A tyrosine stands between a leucine and an aspartate on one helical face of our target, a CHASE3 domain-containing protein from Cytobacillus praedii. Around it lie hydrophobic side chains bordered by acidic ones, and facing them is our binder, a nanobody of 116 residues. Every structure and outcome here is computed rather than measured, so real binding may differ.

The target sequence: MTGTPVCWTKMFKSFLSFKDFKEDLMIESDGIRGYLLSGDSIYLTDYDMARKRLHQRIEELMKTTVDNDAKQIVTELRNLHTNFEDISDSAIKFKITNNEAS

The starting nanobody: QVQLVESGGGLVRTGGSLRLSCAASGSSLSNYTVKWYRQAPGLQREWIATIWSERVIAYASSVEGRFTGSRENEETVYLYLNNLEPEDTAVYYCEVYDAKRKRSYWGQGTQVTVSS

Computed backbone of the complex, before any changes:
Amino acid sequence: MTGTPVCWTKMFKSFLSFKDFKEDLMIESDGIRGYLLSGDSIYLTDYDMARKRLHQRIEELMKTTVDNDAKQIVTELRNLHTNFEDISDSAIKFKITNNEAS
Amino acid sequence: QVQLVESGGGLVRTGGSLRLSCAASGSSLSNYTVKWYRQAPGLQREWIATIWSERVIAYASSVEGRFTGSRENEETVYLYLNNLEPEDTAVYYCEVYDAKRKRSYWGQGTQVTVSS
């Protein structure tokens, strides 16, 4: 998938507009937020399931994206998601510790 | 249903080390949060560690720095107990929590005794 700047923009928006990818992003962020607000582990289950599926979708994009500019954007997406996971892991640890210490 | 077995307890001297295991039979622990508790006779059960993932492990302040949790395979979770003191003497339990059903599954416990 290569092309002009307009074509590359449409390709990237098409990937991000896929219902499954967008749904996993929403489930992931809602899951971590719901867990941090409530302490209910069901939200953490939702977060982890969506996180794993999103890992798979990003890796599939890395493998199937041939355009260098598009691949750079997918690389940035992977880096942003990794950073989100690191922040989320830290927040989860603090929430667990505070709930259990009381 | 998940059946859990703790093992690895025993008698050690102060400053000694033990490795506790929490193993599931008939299912994987990879999708469950595993918690460790301990209970000395006549005392409340005390939370000591939660192993949510190989990267996210929380500890009670009483054991942090001395105890280390680990997920080494899909069926077994470990708790490494180092620099043990007599106050660590207790029955140690693992718990697996099923968040969808809001149900806990417990092992029968493994005794840790730390002598002076």

Numbering runs sequentially along each chain, without an antibody scheme. At the outset, the binder's CDR2 loop lays Trp52 against target Leu44, Tyr47, Asp48 and Ile92. CDR3 meets target Asp40, Ser41 and Ile42, while CDR1 reaches target Glu100. Each round mutates the best binder so far, the incumbent.

## Round 1: positions 31 and 35

Could asparagine 31 to tryptophan, with lysine 35 to aspartate, weaken the interaction? Yes, it is predicted to weaken it greatly. Asn31 only grazes target Lys52, but Lys35 forms a salt bridge with target Glu100. The variant cannot be placed reliably. Setting one acid opposite another is a plausible cause, though the bulky tryptophan may contribute.

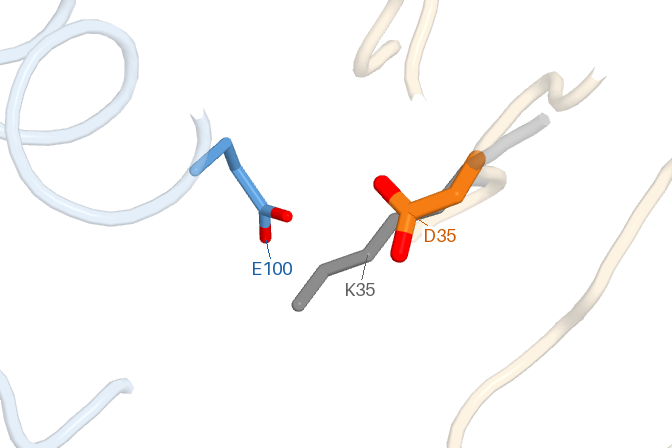
Lysine 35 to aspartate near target Glu100, with the old side chain gray, the new one orange and the target blue. In every panel, a dashed line is a polar contact in that particular model; the discussion ignores those that don't recur across predictions.

## Round 2: positions 102 and 103

Can anyone tell me whether lysine 102 to arginine, with arginine 103 to valine, loses or gains affinity? It gains predicted affinity, and both mutations enter the incumbent. Arg102 keeps the lysine's salt bridge to target Asp40, and position 103 makes no lasting contact either way. Arginine's broad, charged tip may suit the carboxylate better, but the contacts do not explain the gain.

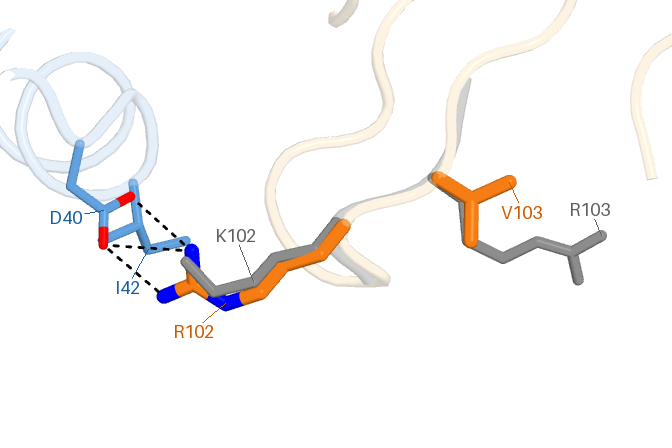
Lysine 102 to arginine and arginine 103 to valine, with target Asp40 and Ile42.

## Round 3: positions 52 and 99

Take tryptophan 52 to phenylalanine with alanine 99 to proline: better binder, worse, or equivalent? About equivalent in the prediction, so the incumbent stays. The smaller ring keeps target Leu44 and Asp48 but leaves Tyr47 and Ile92. Proline keeps target Ile42 and gives up Ser41. Apparently some of this packing is dispensable.

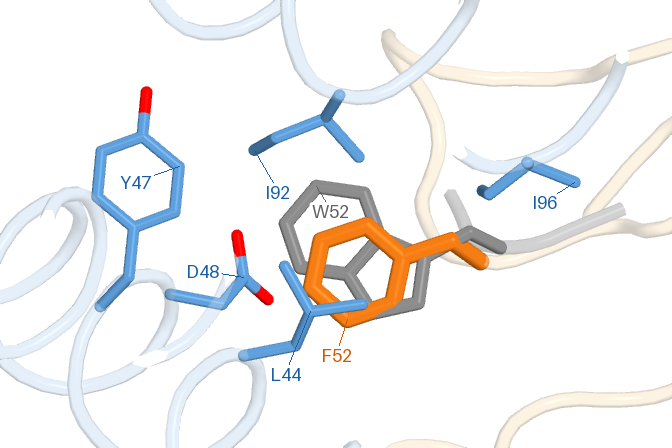
Tryptophan 52 to phenylalanine among target Leu44, Tyr47, Asp48 and Ile92.

## Round 4: positions 52 and 100

Is tryptophan 52 to phenylalanine tolerated alongside lysine 100 to arginine? Yes, with predicted affinity about unchanged, and neither is kept. The ring again leaves target Tyr47 and Ile92. Arg100 rests against target Ile42, which lysine only brushes, and binder Arg55 settles against target Asp89. These gains and losses may offset each other.

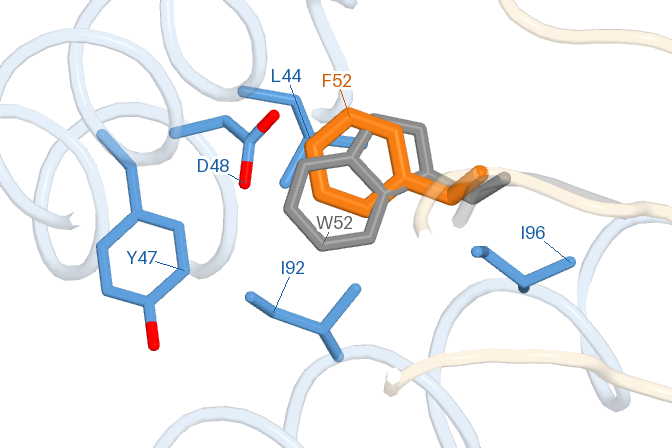
Tryptophan 52 to phenylalanine beside target Leu44, Tyr47, Asp48 and Ile92.

## Round 5: positions 55 and 57

What do arginine 55 to threonine and isoleucine 57 to tyrosine do to affinity? They are predicted to lower it sharply. Arg55, though close to the target's positive Arg51, forms salt bridges with target Glu85, Asp86 and Asp89, whereas Ile57 hardly reaches target Lys93. No dependable pose emerges, plausibly because short, neutral threonine cannot serve that acidic cluster, although tyrosine may also interfere.

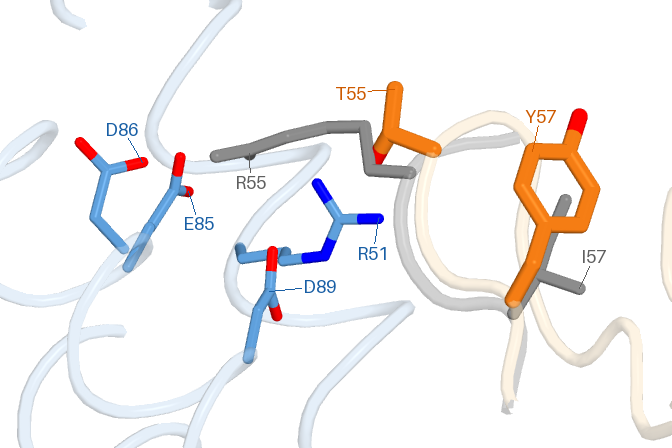
Arginine 55 to threonine and isoleucine 57 to tyrosine, with target Arg51, Glu85, Asp86 and Asp89.

## Round 6: positions 57 and 99

Do isoleucine 57 to glutamate and alanine 99 to tyrosine leave affinity intact? No, predicted affinity drops steeply. In the incumbent, Ile57 skims target Lys93 and little Ala99 fits against target Ser41 and Ile42. The variant's placement is uncertain. Tyrosine might crowd that spot, or glutamate might be unwelcome near a largely acidic surface.

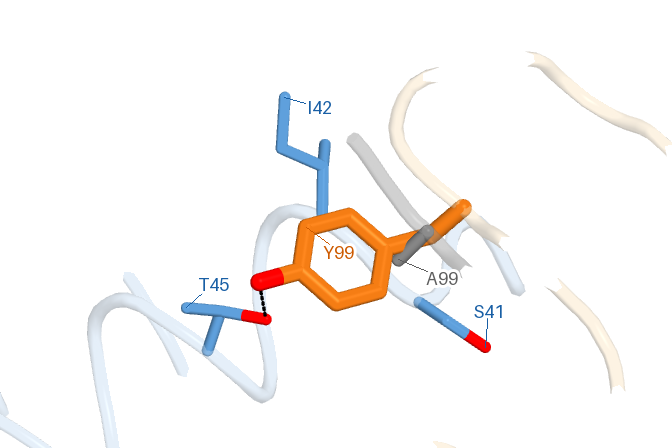
Alanine 99 to tyrosine, with target Ser41, Ile42 and Thr45.

## Round 7: positions 100 and 102

Could lysine 100 to valine and arginine 102 to isoleucine weaken binding? Yes, severely, according to the prediction. Lys100 has only a glancing contact with target Ile42, but Arg102 pairs with target Asp40. With both charges gone, no convincing complex forms. The missing salt bridge is the natural suspect, since a hydrocarbon side chain cannot replace it.

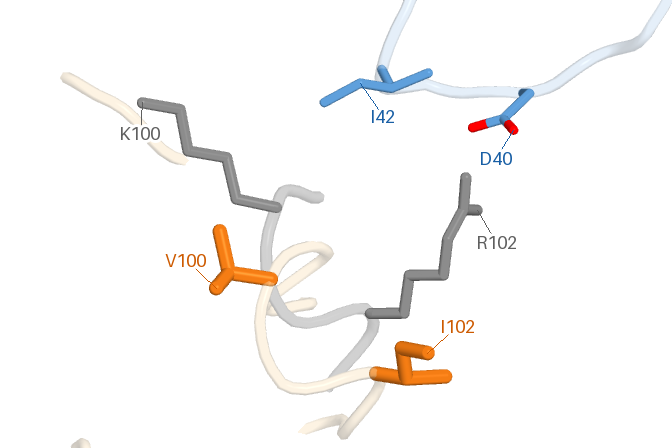
Lysine 100 to valine and arginine 102 to isoleucine, overlaid on the earlier pose beside target Asp40 and Ile42.

## Round 8: positions 35 and 50

Would you expect lysine 35 to glutamine, with threonine 50 to isoleucine, to gain or lose affinity? The computed loss is large. Lys35 pairs with target Glu100 and Thr50 lies against target Ile96, but the variant has no trustworthy pose to compare. Glutamine brings no repulsion, so simply losing the positive charge may be costly, unless the larger isoleucine is responsible.

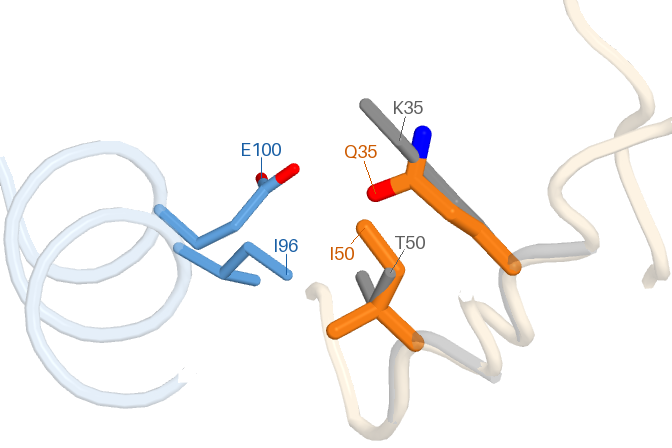
Lysine 35 to glutamine and threonine 50 to isoleucine, overlaid on the earlier pose beside target Ile96 and Glu100.

## Round 9: positions 52 and 102

How would you rate tryptophan 52 to arginine with arginine 102 to serine: better, worse, or equivalent? It is predicted to bind worse. Arg52 keeps target Leu44 and Ile92, leaves Tyr47 and forms a salt bridge with Asp48. Ser102 loses the bridge to target Asp40, and binder Val56 slips off target Ile92. The new charge pair seemingly cannot repay those losses.

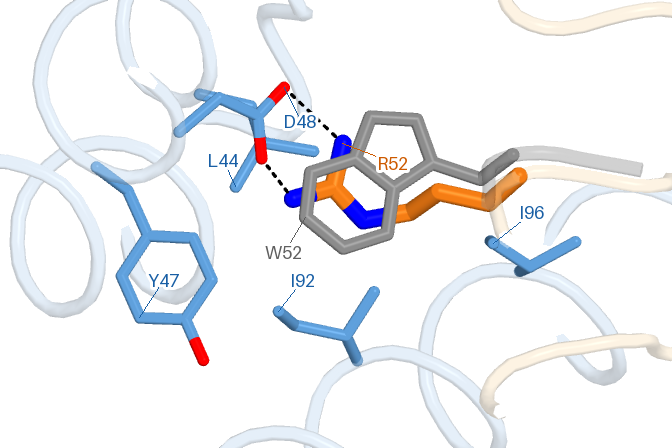
Tryptophan 52 to arginine among target Leu44, Tyr47, Asp48 and Ile92.

## Round 10: positions 52 and 99

Are tryptophan 52 to leucine and alanine 99 to leucine tolerated? No, predicted affinity is lost. Leu52 retains target Leu44 but gives up Tyr47, Asp48 and Ile92, while Leu99 holds target Ile42 without Ser41. Hydrophobicity alone may be insufficient at position 52, where a flat ring covers more surface.

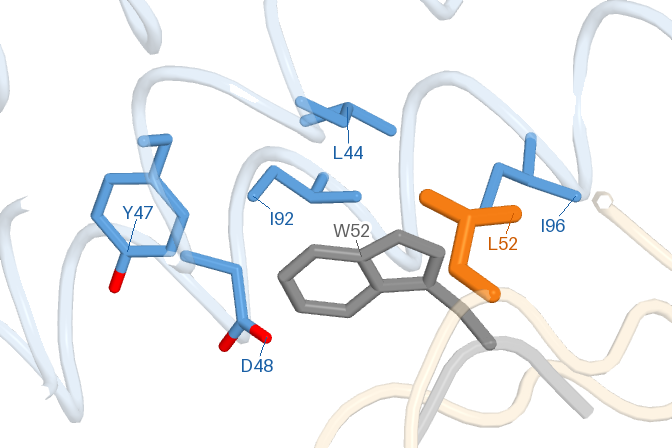
Tryptophan 52 to leucine among target Leu44, Tyr47, Asp48 and Ile92.

## Round 11: positions 56 and 99

What happens to affinity with valine 56 to isoleucine and alanine 99 to proline? It is expected to stay about level, and the incumbent remains. Ile56 keeps target Asp89 and Ile92 and trades Lys93 for Tyr47, while Pro99 preserves alanine's contacts. Binder Trp52 leaves target Tyr47 and Ile92 for Thr45, and Arg55 leans on target Asp89. The packing seems merely redistributed.

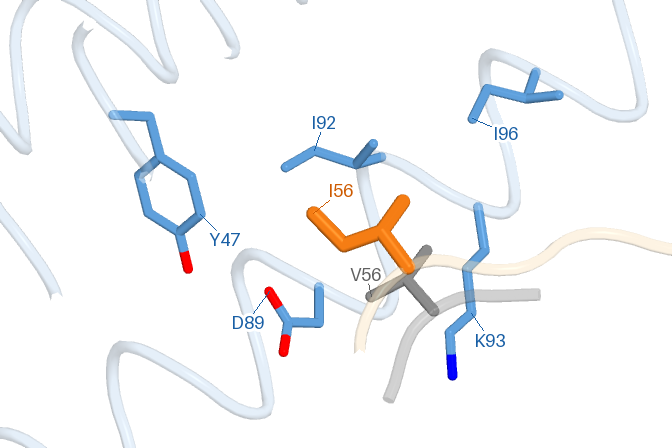
Valine 56 to isoleucine, with target Tyr47, Asp89, Ile92 and Lys93.

## Round 12: positions 52 and 99

Does affinity survive tryptophan 52 to tyrosine with alanine 99 to proline? Yes, modelled affinity is essentially intact, though neither mutation is adopted. Tyr52 holds target Leu44 and Ile92 while releasing Tyr47 and Asp48. Pro99 still meets target Ser41 and Ile42, and binder Lys100 closes on that isoleucine. Another aromatic ring appears adequate.

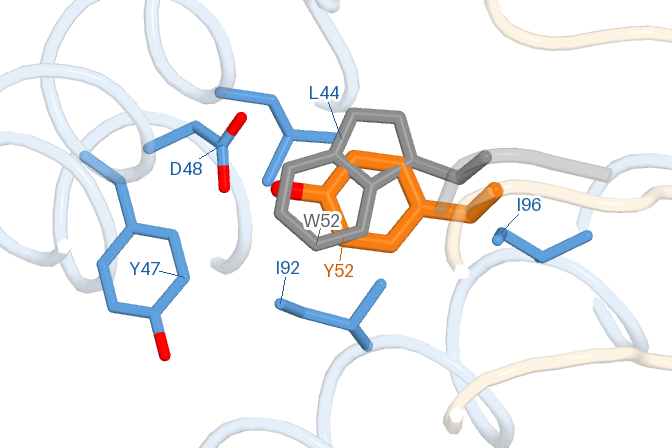
Tryptophan 52 to tyrosine among target Leu44, Tyr47, Asp48 and Ile92.

## Round 13: positions 52 and 53

Could tryptophan 52 to phenylalanine with serine 53 to asparagine weaken the interaction? Unlikely; the pair is predicted to strengthen it, giving a new incumbent. Phe52 keeps all of tryptophan's partners. Where serine makes no stable contact, Asn53 rests against target Asp48 and hydrogen-bonds to it.

Nearby, binder Glu54 gains a salt bridge with target Arg51, though it also approaches the like charge of Asp48. Arg55 adds packing against target Glu85, and Val56 leaves target Ile92. Since earlier Phe52 variants only break even, the new polar contacts plausibly help, but asparagine is not tested alone.

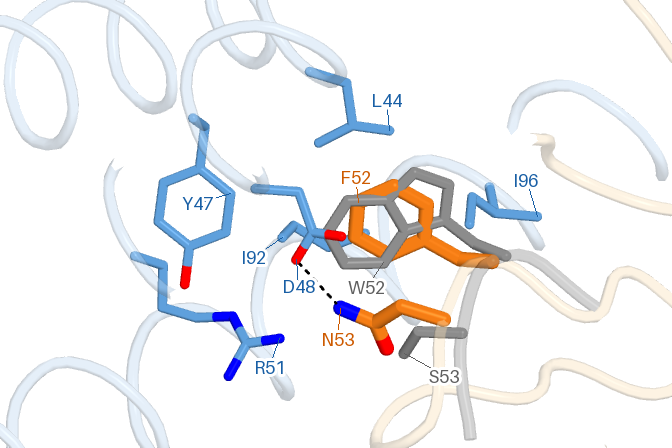
Tryptophan 52 to phenylalanine and serine 53 to asparagine, with target Leu44, Tyr47, Asp48, Arg51 and Ile92.

## Round 14: positions 52 and 99

Who can say whether phenylalanine 52 to leucine, with alanine 99 to proline, gains or loses affinity? It is predicted to lose heavily. Position 52 retains only target Leu44, and position 99 only target Ile42. Arg55 also loses its packing against target Asp89, as does Val56 against target Lys93. Because proline is tolerated in earlier pairings, suspicion falls on the missing ring.

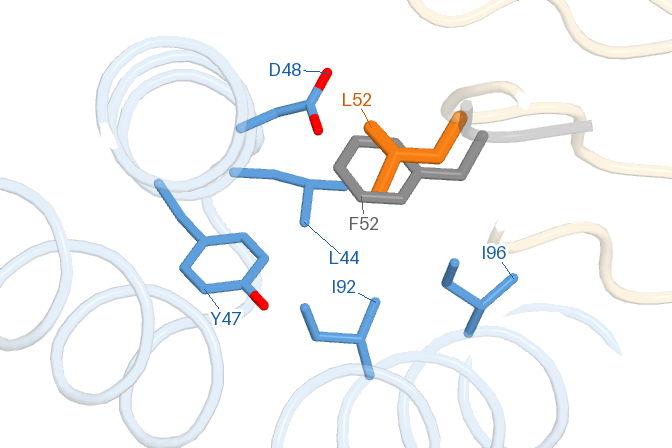
Phenylalanine 52 to leucine among target Leu44, Tyr47, Asp48 and Ile92.

## Round 15: positions 57 and 100

Consider isoleucine 57 to proline with lysine 100 to arginine: better, worse, or equivalent? Far worse, by prediction. Ile57 scarcely meets target Lys93 and Lys100 lies on target Ile42, yet the variant finds no reliable pose. Arg100 is tolerated in round 4, so proline, which constrains the backbone and lacks an amide hydrogen, may be distorting CDR2.

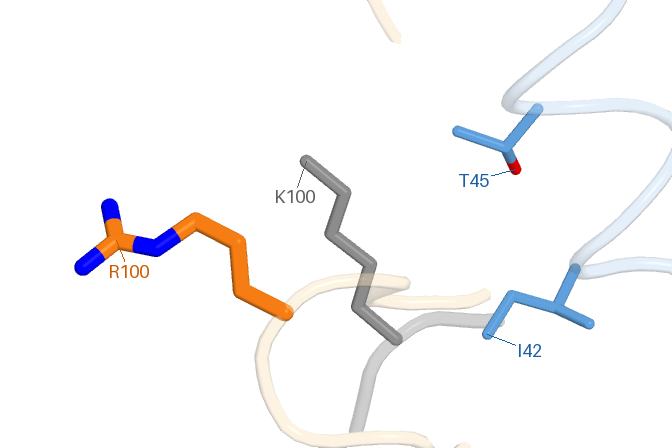
Lysine 100 to arginine, with target Ile42 and Thr45.

## Round 16: positions 30 and 50

Can the binder tolerate serine 30 to phenylalanine and threonine 50 to lysine? No, expected affinity falls a long way. Ser30 only brushes target Lys52, whereas Thr50 sits against target Ile96. The variant cannot be positioned with confidence. A long, charged lysine may fit poorly against that hydrophobic neighbour, though phenylalanine could share the blame.

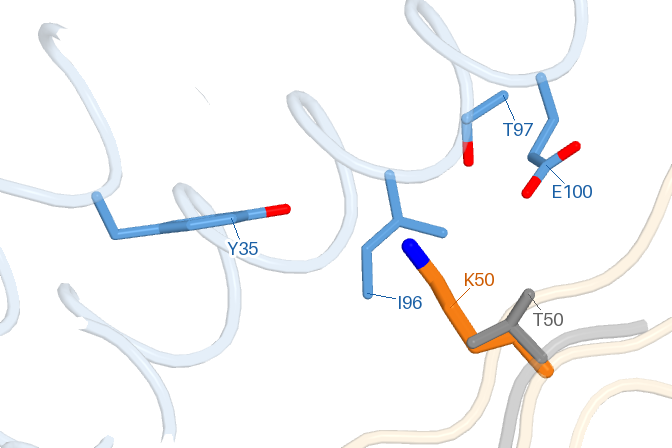
Threonine 50 to lysine, overlaid on the earlier pose beside target Tyr35, Ile96, Thr97 and Glu100.

## Round 17: positions 56 and 98

What do valine 56 to isoleucine and aspartate 98 to asparagine do to affinity? They raise it in the prediction, and both join the incumbent. Ile56 keeps target Asp89 and exchanges Lys93 for hydrophobic Ile92, while position 98 has no persistent contact before or after. Binder Trp47 gains target Thr97, and Phe52 leaves target Ile92. At target Asp48, Asn53 loses its packing but keeps its hydrogen bond, and Glu54's like charge is no longer close.

Removing a negative charge may suit this acidic site, particularly as Ile56 brings no gain in round 11's pairing, but the contacts do not settle the credit.

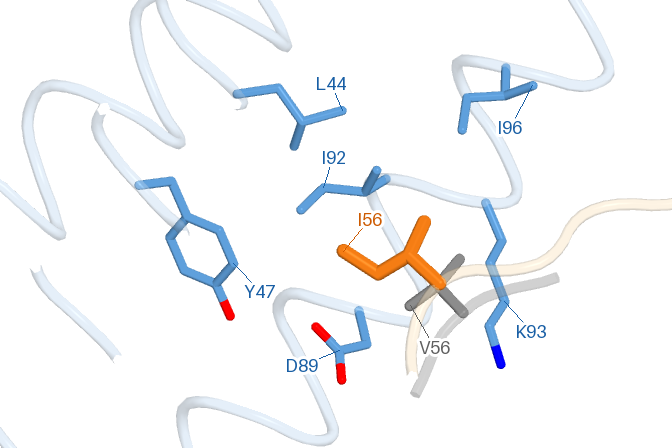
Valine 56 to isoleucine, with target Tyr47, Asp89, Ile92 and Lys93.

## Round 18: positions 52 and 53

Do phenylalanine 52 to tryptophan and asparagine 53 to serine leave affinity intact? No, computed affinity drops. Tryptophan adds target Thr45 to Leu44 and Asp48, but serine forfeits the hydrogen bond to that aspartate, and Arg55 loses packing against target Asp89. This reversal supports round 13: the larger ring seems not to compensate for the polar contact.

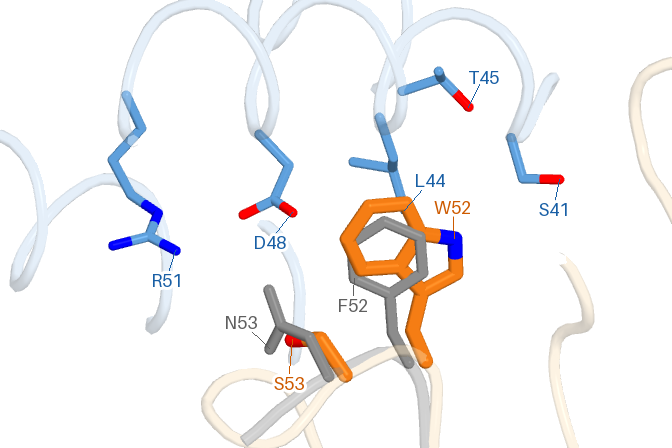
Phenylalanine 52 to tryptophan and asparagine 53 to serine, with target Leu44, Thr45, Asp48 and Arg51.

## Round 19: positions 52 and 57

Could phenylalanine 52 to leucine and isoleucine 57 to proline weaken the interaction? Yes, the predicted weakening is large. Leu52 keeps target Leu44 but loses Asp48, and Pro57 grazes target Lys93 just as isoleucine does. Binder Trp47, Asn53 and Arg55 actually gain packing, against target Ile96, Asp48 and Glu85 respectively. The contacts thus explain little of so large a fall, which may reflect both the missing ring and backbone strain.

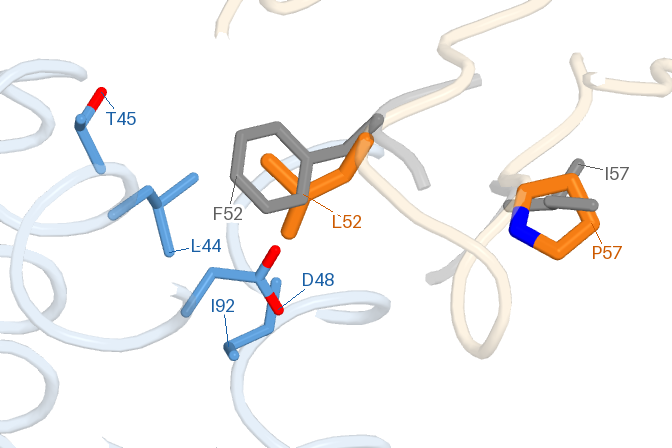
Phenylalanine 52 to leucine and isoleucine 57 to proline, with target Leu44, Thr45, Asp48 and Ile92.

## What does this target want?

The best design is the incumbent from round 17, with a confidently modelled interface and far better predicted binding than the start. It carries Arg102 and Val103 from round 2, Phe52 and Asn53 from round 13, and Ile56 and Asn98 from round 17.

Its sequence: QVQLVESGGGLVRTGGSLRLSCAASGSSLSNYTVKWYRQAPGLQREWIATIFNERIIAYASSVEGRFTGSRENEETVYLYLNNLEPEDTAVYYCEVYNAKRRVSYWGQGTQVTVSS

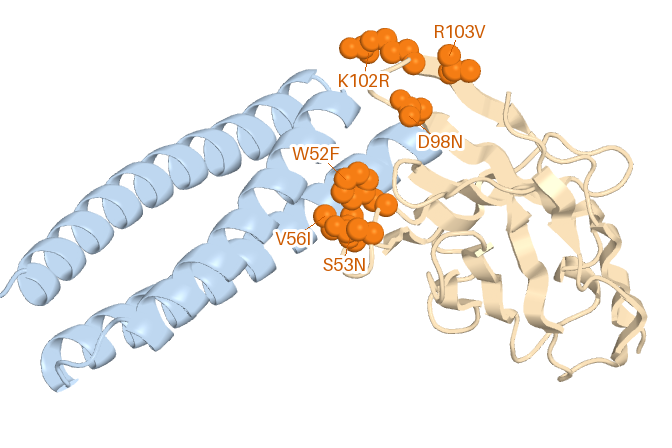
The whole final complex, with the target pale blue, the binder pale orange and side chains that differ from the start as orange spheres.

Because the mutations come in pairs, lessons about single positions are inferences. At the centre, the predictions favor an aromatic ring at binder position 52 against target Leu44, best of all phenylalanine with Asn53 beside it to hydrogen-bond to target Asp48. They also favor Ile56 against target Asp89 and Ile92, accompanied by neutral Asn98.

Around that centre, they favor positive side chains facing the target's acids: Lys35 for target Glu100, Arg55 for target Asp86 and Asp89, and Arg102, introduced with Val103, for target Asp40. Binder Glu54 answers target Arg51. Compact residues suit the remaining contacts, with Thr50 against target Ile96 and alanine or proline at 99 against target Ile42.

The predictions disfavor variants that remove those positive charges, replace the ring at 52 with leucine or arginine, or put bulky residues at 50 or 99. They also favor leaving Ile57 alone: it hardly meets the target, yet every variant that replaces it is predicted to bind far worse.